A binder to this site on a bacterial YbjN domain-containing protein has to cover exposed β-strands where nonpolar side chains lie among many acidic and a few basic ones. Burying such a surface strips water from charged groups, which then need polar partners.

Target sequence: MVNREDVVNFLHRMDLEFEEVAEGMWTAYPDEQDGGAPLVINHAPPLLVFRLKVLDVPQDQQKCSDLYRALLRANATELVHAAYGLEEDDVILTESLELENLDFNEFQATVDSFQMALATHLDSLAGYRDC

Starting antibody Fv: VH: EVQLVESGGGLVQPGGSLRLSCAASGFTFSNDIMNWVRQAPGKGLEWVGQINNKYNNYTTHYAESVKGRFTISRDDSKNSLYLQMNSLKTEDTAVYYCARMALFQFFKFYWGQGTTVTVSS VL: DIVMTQTPLSLSVTPGQPASISCKSSQSVAGSSRITYLNWVLQKPGQSPQRLIYEASKRASGVPDRFSGSGSGTDFTLKISRVEAEDVGVYYCMQTRGLPTFGQGTKLEIK

The two are predicted to dock like this:
């Protein structure tokens, strides 16, 4: 089972800027662009959990309805790994990997999918922010 | 919606004991660090203690003023946080707030409604 | 423990005028990451505390844009560009870099 040291080794192999911000929780910045939201990685046996905040849930009910439809469509047709979800007042991108069978290739593919999802969707989703 | 609702406050004599409860909803309780914060009448906010999540073995930390007298526990199956207060002193008179430190939101601090504990003879 | 020191402890402001509150920490509340663990909390009379600013400069949901936070490392400022009657209460800075600690509070009153 992948342990916390293994996750640190994976982050080093990705050559990512990262910090352990709590025991078993890291922030990483796969896009070197400043101002991007951090990718959060949490070692939570039996899972390794990835989360990234994309935007705030809008206050406008019509914007919320349109946004949720867009997110569900992206989940069904556009994402390879990860899914959009709601966590309180946040729209997030999330994925959970089993630690038992996890190797670097799966770790890398997951991080790459978060990068790709943001590159593909961020501009189109930005229109749902509140004024 | 994140909700934190405290209960169990009341009047107790010095040297007595009281147990506070906090019911949590609207978030994944088991992921987060939970805290107690108190406010004496007319005074500022004072951190009392915290309990970590299960992945960090429910490790607890306490303010020096309560160490050895207060015990924080949690039951993740009931989304509940507890504060056992023993050997109470008049200085412990305060409103007690349950507070969530949201792990995935970089320790954003969410507040409950408060419950009042009065320690007097 | 990280000691948080607020100045002033009391502030009396004419409606429509700006207000500024300083918070200093005894240690940096920024990690080696891009995260600053500095929060501002407002407690209105008779109410529980509520989130105002997180990560030093980000407004919590529903907080008007007349509130702004700034600063880095150990020195932080909360500004209200135009004080309104609803802004009365006690403002606390607090940190979550280590075990949570609070400033003494700044009581804001209307003249």
């Amino acid at each position: 089972m992948v342990n916390r040291e293994d996750v640190v080794n994976f982050l080093h192999r990705m050559d990512l800027e990262f910090e352990e911000v709590a025991e078993g929780m890291w922030t990483a910045y796969p896009d070197e662009q400043d101002g991007g939201a951090p990718l959060v990685i949490n070692h939570a046996p039996p899972l390794l959990v990835f989360r990234l905040k994309v935007l705030d849930v809008p206050q406008d009910q019509q914007k919320c309805s349109d946004l949720y439809r867009a997110l569900l469509r992206a989940n069904a047709t556009e994402l390879v790994h990860a899914a959009y979800g709601l966590e309180e007042d946040d729209v997030i991108l999330t994925e959970s990997l089993e630690l038992e069978n996890l190797d670097f290739n799966e770790f890398q593919a997951t991080v790459d999918s978060f990068q790709m999802a943001l590159a593909t969707h961020l501009d189109s989703l930005a229109g749902y922010r509140d004024c | 919606e994140v909700q934190l609702v405290e209960s169990g406050g009341g009047l107790v004599q010095p040297g007595g004991s009281l147990r506070l409860s906090c019911a949590a909803s609207g978030f994944t309780f088991s992921n987060d660090i939970m805290n107690w914060v108190r406010q004496a009448p007319g005074k500022g906010l004072e951190w009392v203690g915290q309990i970590n999540n299960k992945y960090n073995n429910y490790t607890t930390h306490y303010a020096e003023s309560v160490k050895g007298r207060f015990t924080i526990s949690r039951d993740d199956s009931k989304n509940s946080l507890y504060l056992q207060m023993n050997s109470l002193k008049t200085e412990d008179t305060a409103v007690y707030y349950c507070a969530r430190m949201a792990l995935f939101q970089f320790f954003k601090f969410y507040w409950g409604q408060g419950t009042t504990v009065t320690v007097s003879s | 423990d990280i000691v948080m020191t607020q100045t002033p402890l009391s502030l009396s402001v004419t409606p429509g005028q700006p207000a500024s509150i300083s918070c200093k920490s005894s240690q940096s509340v920024a990690g080696s990451s891009r995260i600053t663990y500095l929060n501002w909390v407002l407690q209105k009379p008779g109410q529980s505390p509520q989130r105002l600013i997180y990560e030093a400069s980000k407004r919590a949901s529903g907080v008007p844009d007349r509130f702004s936070g700034s600063g880095s490392g150990t020195d932080f400022t909360l500004k209200i560009s135009r004080v309104e009657a609803e802004d009365v209460g006690v403002y606390y800075c607090m940190q979550t870099r280590g075990l949570p600690t609070f400033g003494q509070g700044t009581k804001l009153e209307i003249k």

All structures and binding effects described here came from computation rather than measurement. Binder residues carry the prefix HC (heavy chain) or LC (light chain), target residues carry none, and numbering is sequential along each chain. Each variant was compared with the working design, the best one up to that point.

The first variant, LC S32R, replaced a CDR-L1 serine that hydrogen-bonded to E19 through both backbone and side chain. It was predicted to be damaging. No reliable model of the complex emerged, so the cause could not be traced to particular contacts.

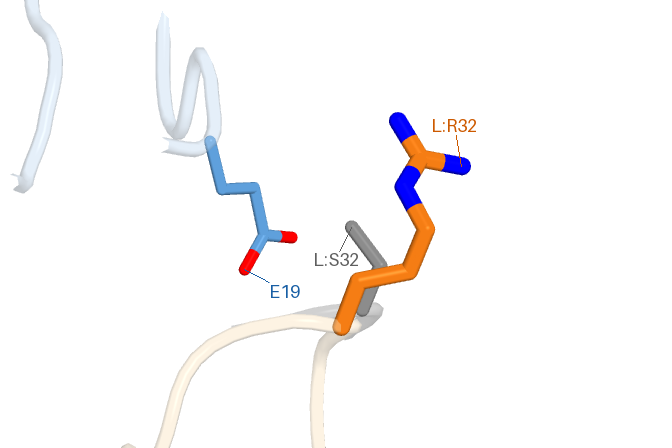
LC S32R beside E19, with the old side chain gray, the new one orange and target residues blue. The close-ups each come from a single predicted structure, whose polar contacts are dashed; a bond that most other predictions lack is treated as absent in the text.

HC G26V altered a CDR-H1 glycine that only grazed E88. This mutation was also predicted to be damaging, and the starting sequence remained the working design. The binder's placement was too uncertain to show what the valine did.

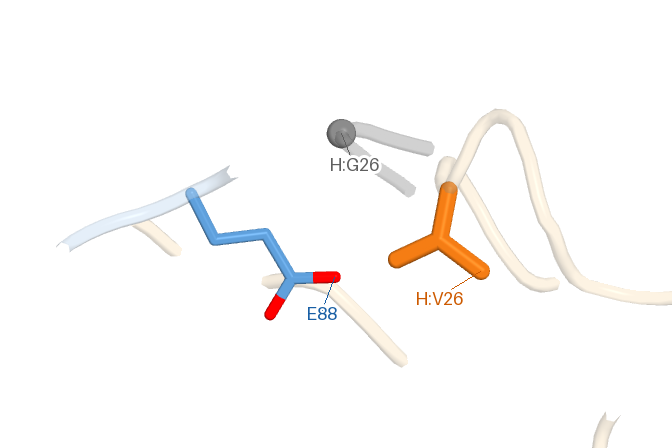
HC G26V near target E88.

In CDR-L1, LC G31L added a side chain where glycine had made marginal contact with E19. The change was predicted to be advantageous and was carried forward. Leucine rested against E19 and V21, while HC F104 gained contact with V49. Additional buried nonpolar surface probably contributed.

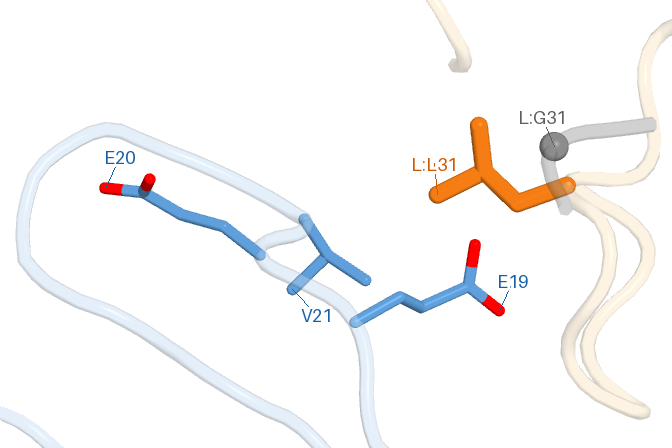
LC G31L with target E19, E20 and V21.

HC F106L exchanged a CDR-H3 phenylalanine that lay against T27, P38 and V40. Predicted to be strongly advantageous, it entered the working design. Leucine kept the T27 and V40 contacts. Elsewhere, LC S61 met D89, LC L31 left V21, and HC Y110 lost its hydrogen bond to E88. A smaller aliphatic group may sit more easily on these strands than a rigid ring, although the contacts alone did not explain so large a gain.

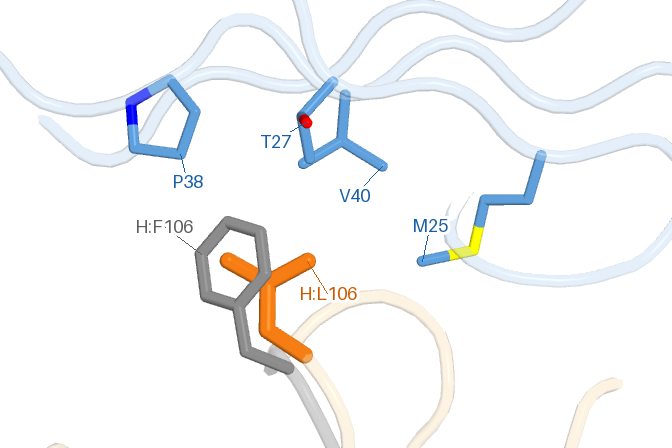
HC F106L among target M25, T27, P38 and V40.

HC N31E placed an acid at a CDR-H1 position that had no persistent target contact. It was predicted to be advantageous and was retained. The glutamate formed a salt bridge with R51, which apparently outweighed its proximity to the like-charged E87. LC L31 regained V21 and LC S32 gained a backbone hydrogen bond to E19, whereas LC S33 lost its hydrogen bonds to E19 and HC L106 loosened from V40.

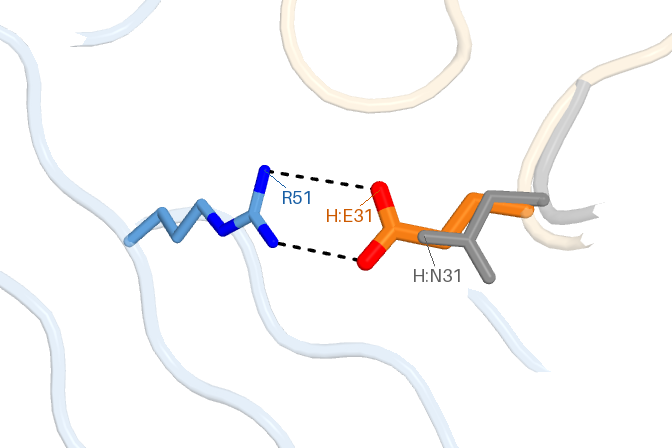
HC N31E with target R51.

HC L106G removed the leucine side chain, which by then only brushed M25, T27, P38 and V40. The effect was predicted to be severely damaging, so leucine stayed. Glycine made no lasting contact, and the interface rearranged. HC N56 and HC Q105 lost hydrogen bonds to R4 and E88, respectively, HC F104 traded V49 for M25, and CDR-L1 gained contacts with Y29 and D31. Since leucine outranked both phenylalanine and glycine, this position seemed to need moderate bulk, perhaps to hold the loop in shape.

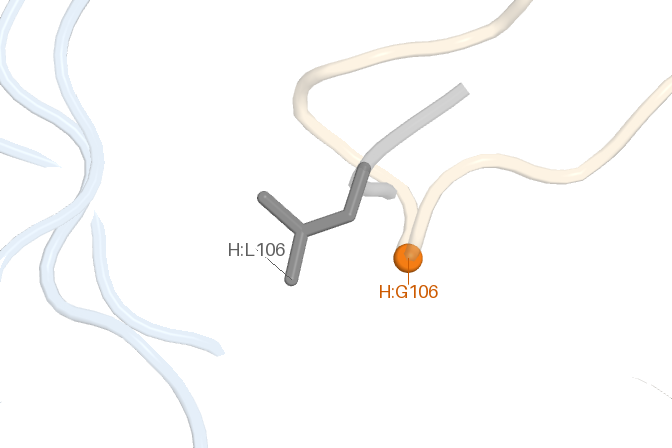
HC L106G, with the old binder laid onto the new pose and no target residue close enough to draw.

LC R34Y replaced a CDR-L1 arginine that paired with E17 and leaned on Y29. This variant was predicted to be damaging and was set aside. Tyrosine touched both residues and hydrogen-bonded to E17, but the bond between LC S61 and Q59 disappeared. A neutral hydroxyl was probably a poorer partner for the carboxylate than a positive charge.

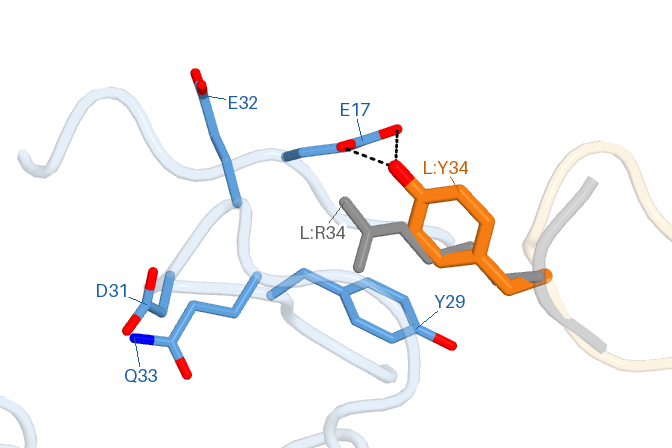
LC R34Y with target E17, Y29, D31, E32 and Q33.

HC F107G took away a CDR-H3 ring that covered V21 and A22. The loss was predicted to be severely damaging. Glycine held no steady contact, and LC S32 lost its backbone hydrogen bond to E19, although HC F104 reached M25. Uncovering the nonpolar patch and loosening the loop were both plausible costs.

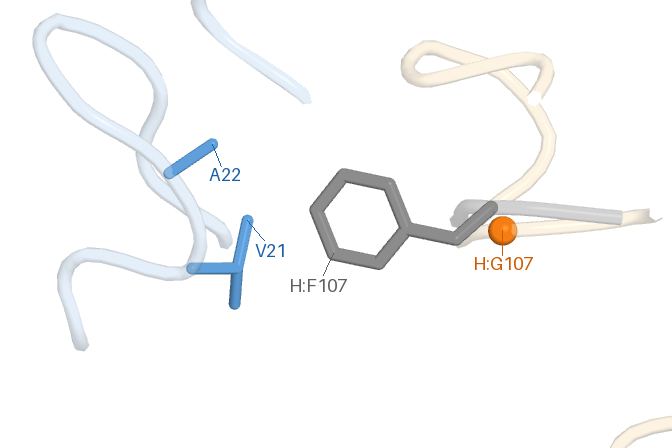
HC F107G beside target V21 and A22.

In the framework, LC Y54T shortened a residue that hydrogen-bonded to K53. The mutation was predicted to be tolerated, but brought no gain and was not kept. Threonine did not engage the target, suggesting that the hydrogen bond added little.

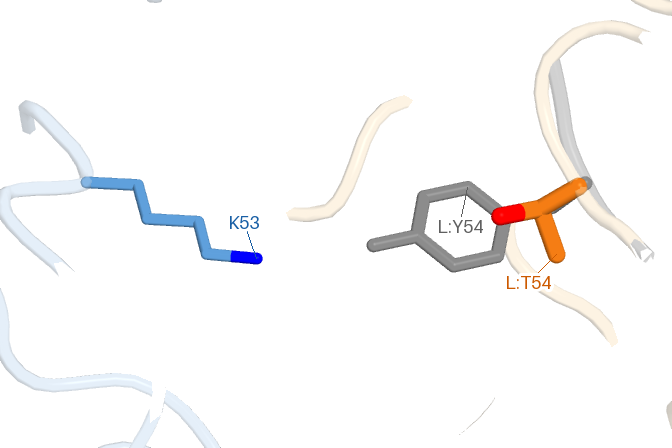
LC Y54T near target K53.

LC S32R was then tried in the updated working design, where the serine again bonded to E19 through backbone and hydroxyl. Here too it was predicted to be damaging. Arginine kept the backbone bond and lay against E19 without forming a salt bridge, while LC S61 lost contact with D89. The short hydroxyl probably suited the local geometry better than a long cation did.

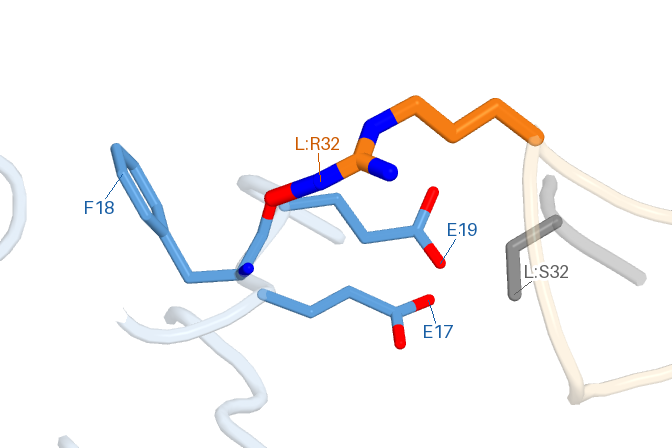
LC S32R with target E17, F18 and E19.

HC Y110D changed a CDR-H3 tyrosine that lightly touched E88. It was predicted to be tolerated, leaving the working design unchanged. Aspartate brought negative charge close to E88, but HC K108 formed a salt bridge with that glutamate and was no longer near K53. These effects may have cancelled.

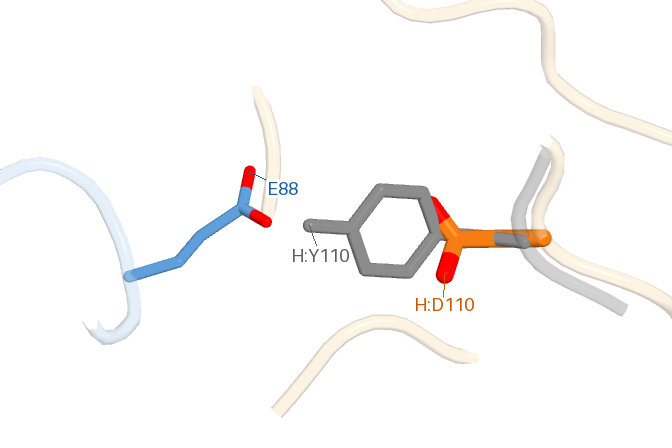
HC Y110D beside target E88.

HC F107A reduced the side chain over V21 and A22 to a methyl group. This truncation was predicted to be damaging. Alanine had no stable target contact, and light-chain hydrogen bonds to E19, K53 and Q59 were lost, despite new contacts from HC F104 to M25 and HC Y110 to E88. Both small replacements pointed to a need for bulk, with alanine perhaps costing less than glycine because it restrains the backbone more.

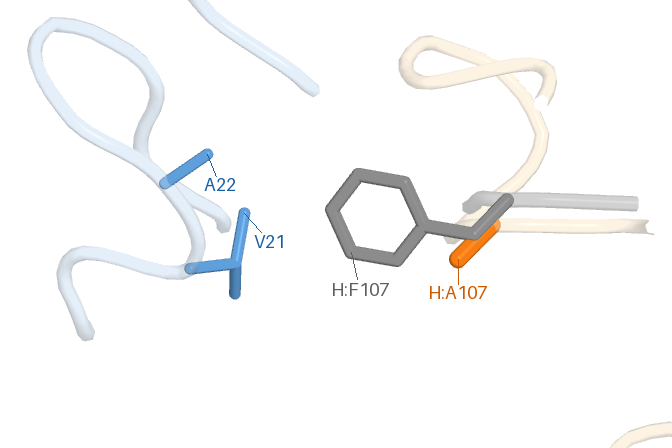
HC F107A with target V21 and A22.

HC Y110K put a positive charge in place of the tyrosine that skimmed E88. Lysine was predicted to be tolerated and was not adopted. It found no consistent partner, while HC Q105 bonded to D90 and HC F107 shifted from V21 to M25. With either charge accepted, the position appeared peripheral.

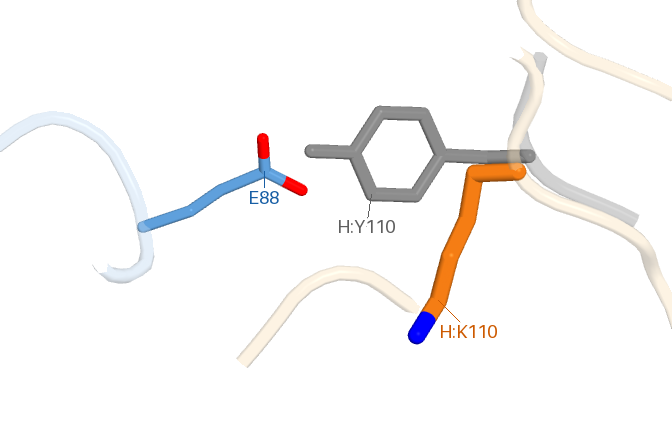
HC Y110K near target E88.

In CDR-H2, HC Y55W enlarged a residue that rested on A44 and P45 and bonded to R4 through its backbone. The exchange was predicted to be tolerated, and tyrosine remained. Tryptophan preserved these contacts and added a hydrogen bond to the P45 backbone, which may have done little more than replace one to water.

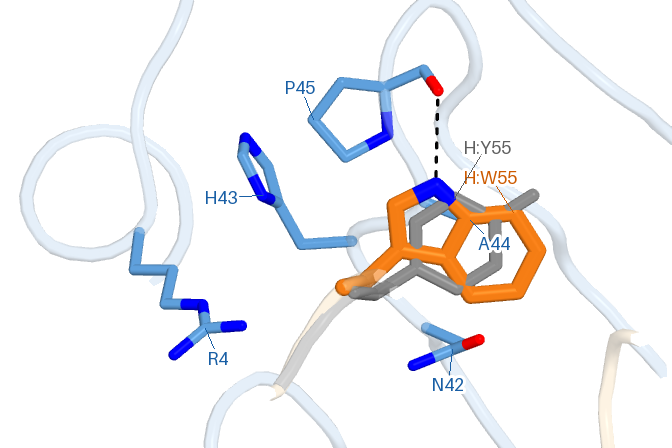
HC Y55W with target R4, N42, H43, A44 and P45.

HC K108R altered a CDR-H3 lysine lying near the like-charged K53. It was predicted to be advantageous and was carried forward. Arginine remained near K53 but also formed a salt bridge with D90, the likely source of the gain. HC Q105 also bonded to D90, HC L106 settled against T27 and V40, and HC F107 lost contact with V21.

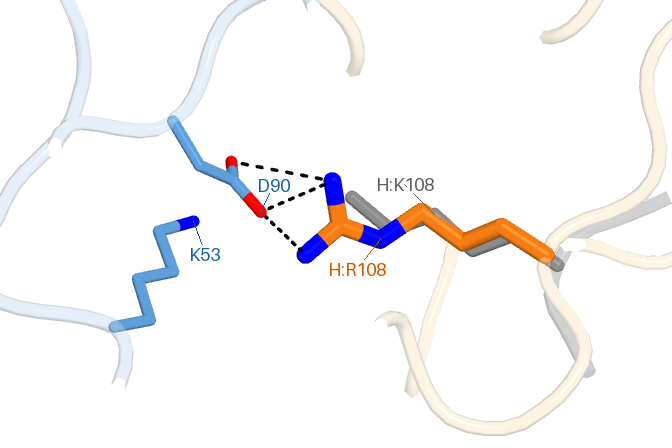
HC K108R with target K53 and D90.

The best design overall was LC G31L + HC F106L + HC N31E + HC K108R. Together these mutations were predicted to be strongly advantageous over the start, and the interface was modelled with confidence.

Final sequence: VH: EVQLVESGGGLVQPGGSLRLSCAASGFTFSEDIMNWVRQAPGKGLEWVGQINNKYNNYTTHYAESVKGRFTISRDDSKNSLYLQMNSLKTEDTAVYYCARMALFQLFRFYWGQGTTVTVSS VL: DIVMTQTPLSLSVTPGQPASISCKSSQSVALSSRITYLNWVLQKPGQSPQRLIYEASKRASGVPDRFSGSGSGTDFTLKISRVEAEDVGVYYCMQTRGLPTFGQGTKLEIK

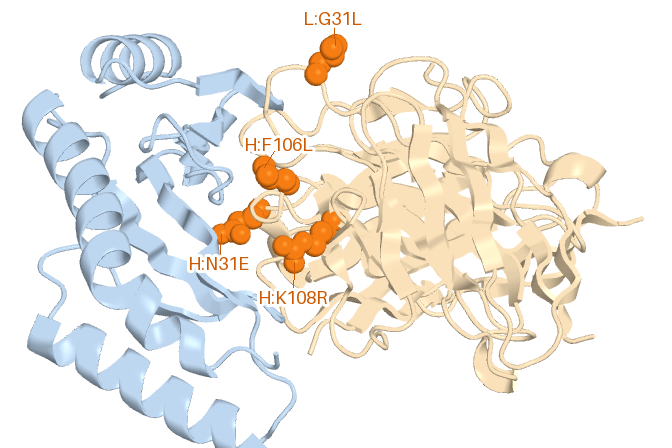
The whole final complex, with the target pale blue, the binder pale orange and side chains that differ from the start as orange spheres.

For this target, the predictions favored a nonpolar CDR-H3 core, with a medium-sized leucine at HC 106 over T27 and V40 and a bulky phenylalanine at HC 107 near V21, A22 and M25. Leucine was also preferred to glycine at LC 31, although its contacts did not persist in the final model. Around the core, they favored matched polar partners: glutamate at HC 31 for R51, arginine at HC 108 for D90, arginine at LC 34 for E17, and serine at LC 32 for E19. HC F104 against V40, N42, V49 and R51, HC L103 against M25, and HC R100 paired with E88 also carried the modelled interface, but were never varied.

Either aromatic residue served at HC 55, and HC 110 and LC 54 accepted the changes tried. The predictions argued against glycine at HC 106, small residues at HC 107, valine at HC 26, tyrosine at LC 34 and arginine at LC 32. Acidic as the site is, they favored charges placed to reach a specific partner over simply adding positive charge.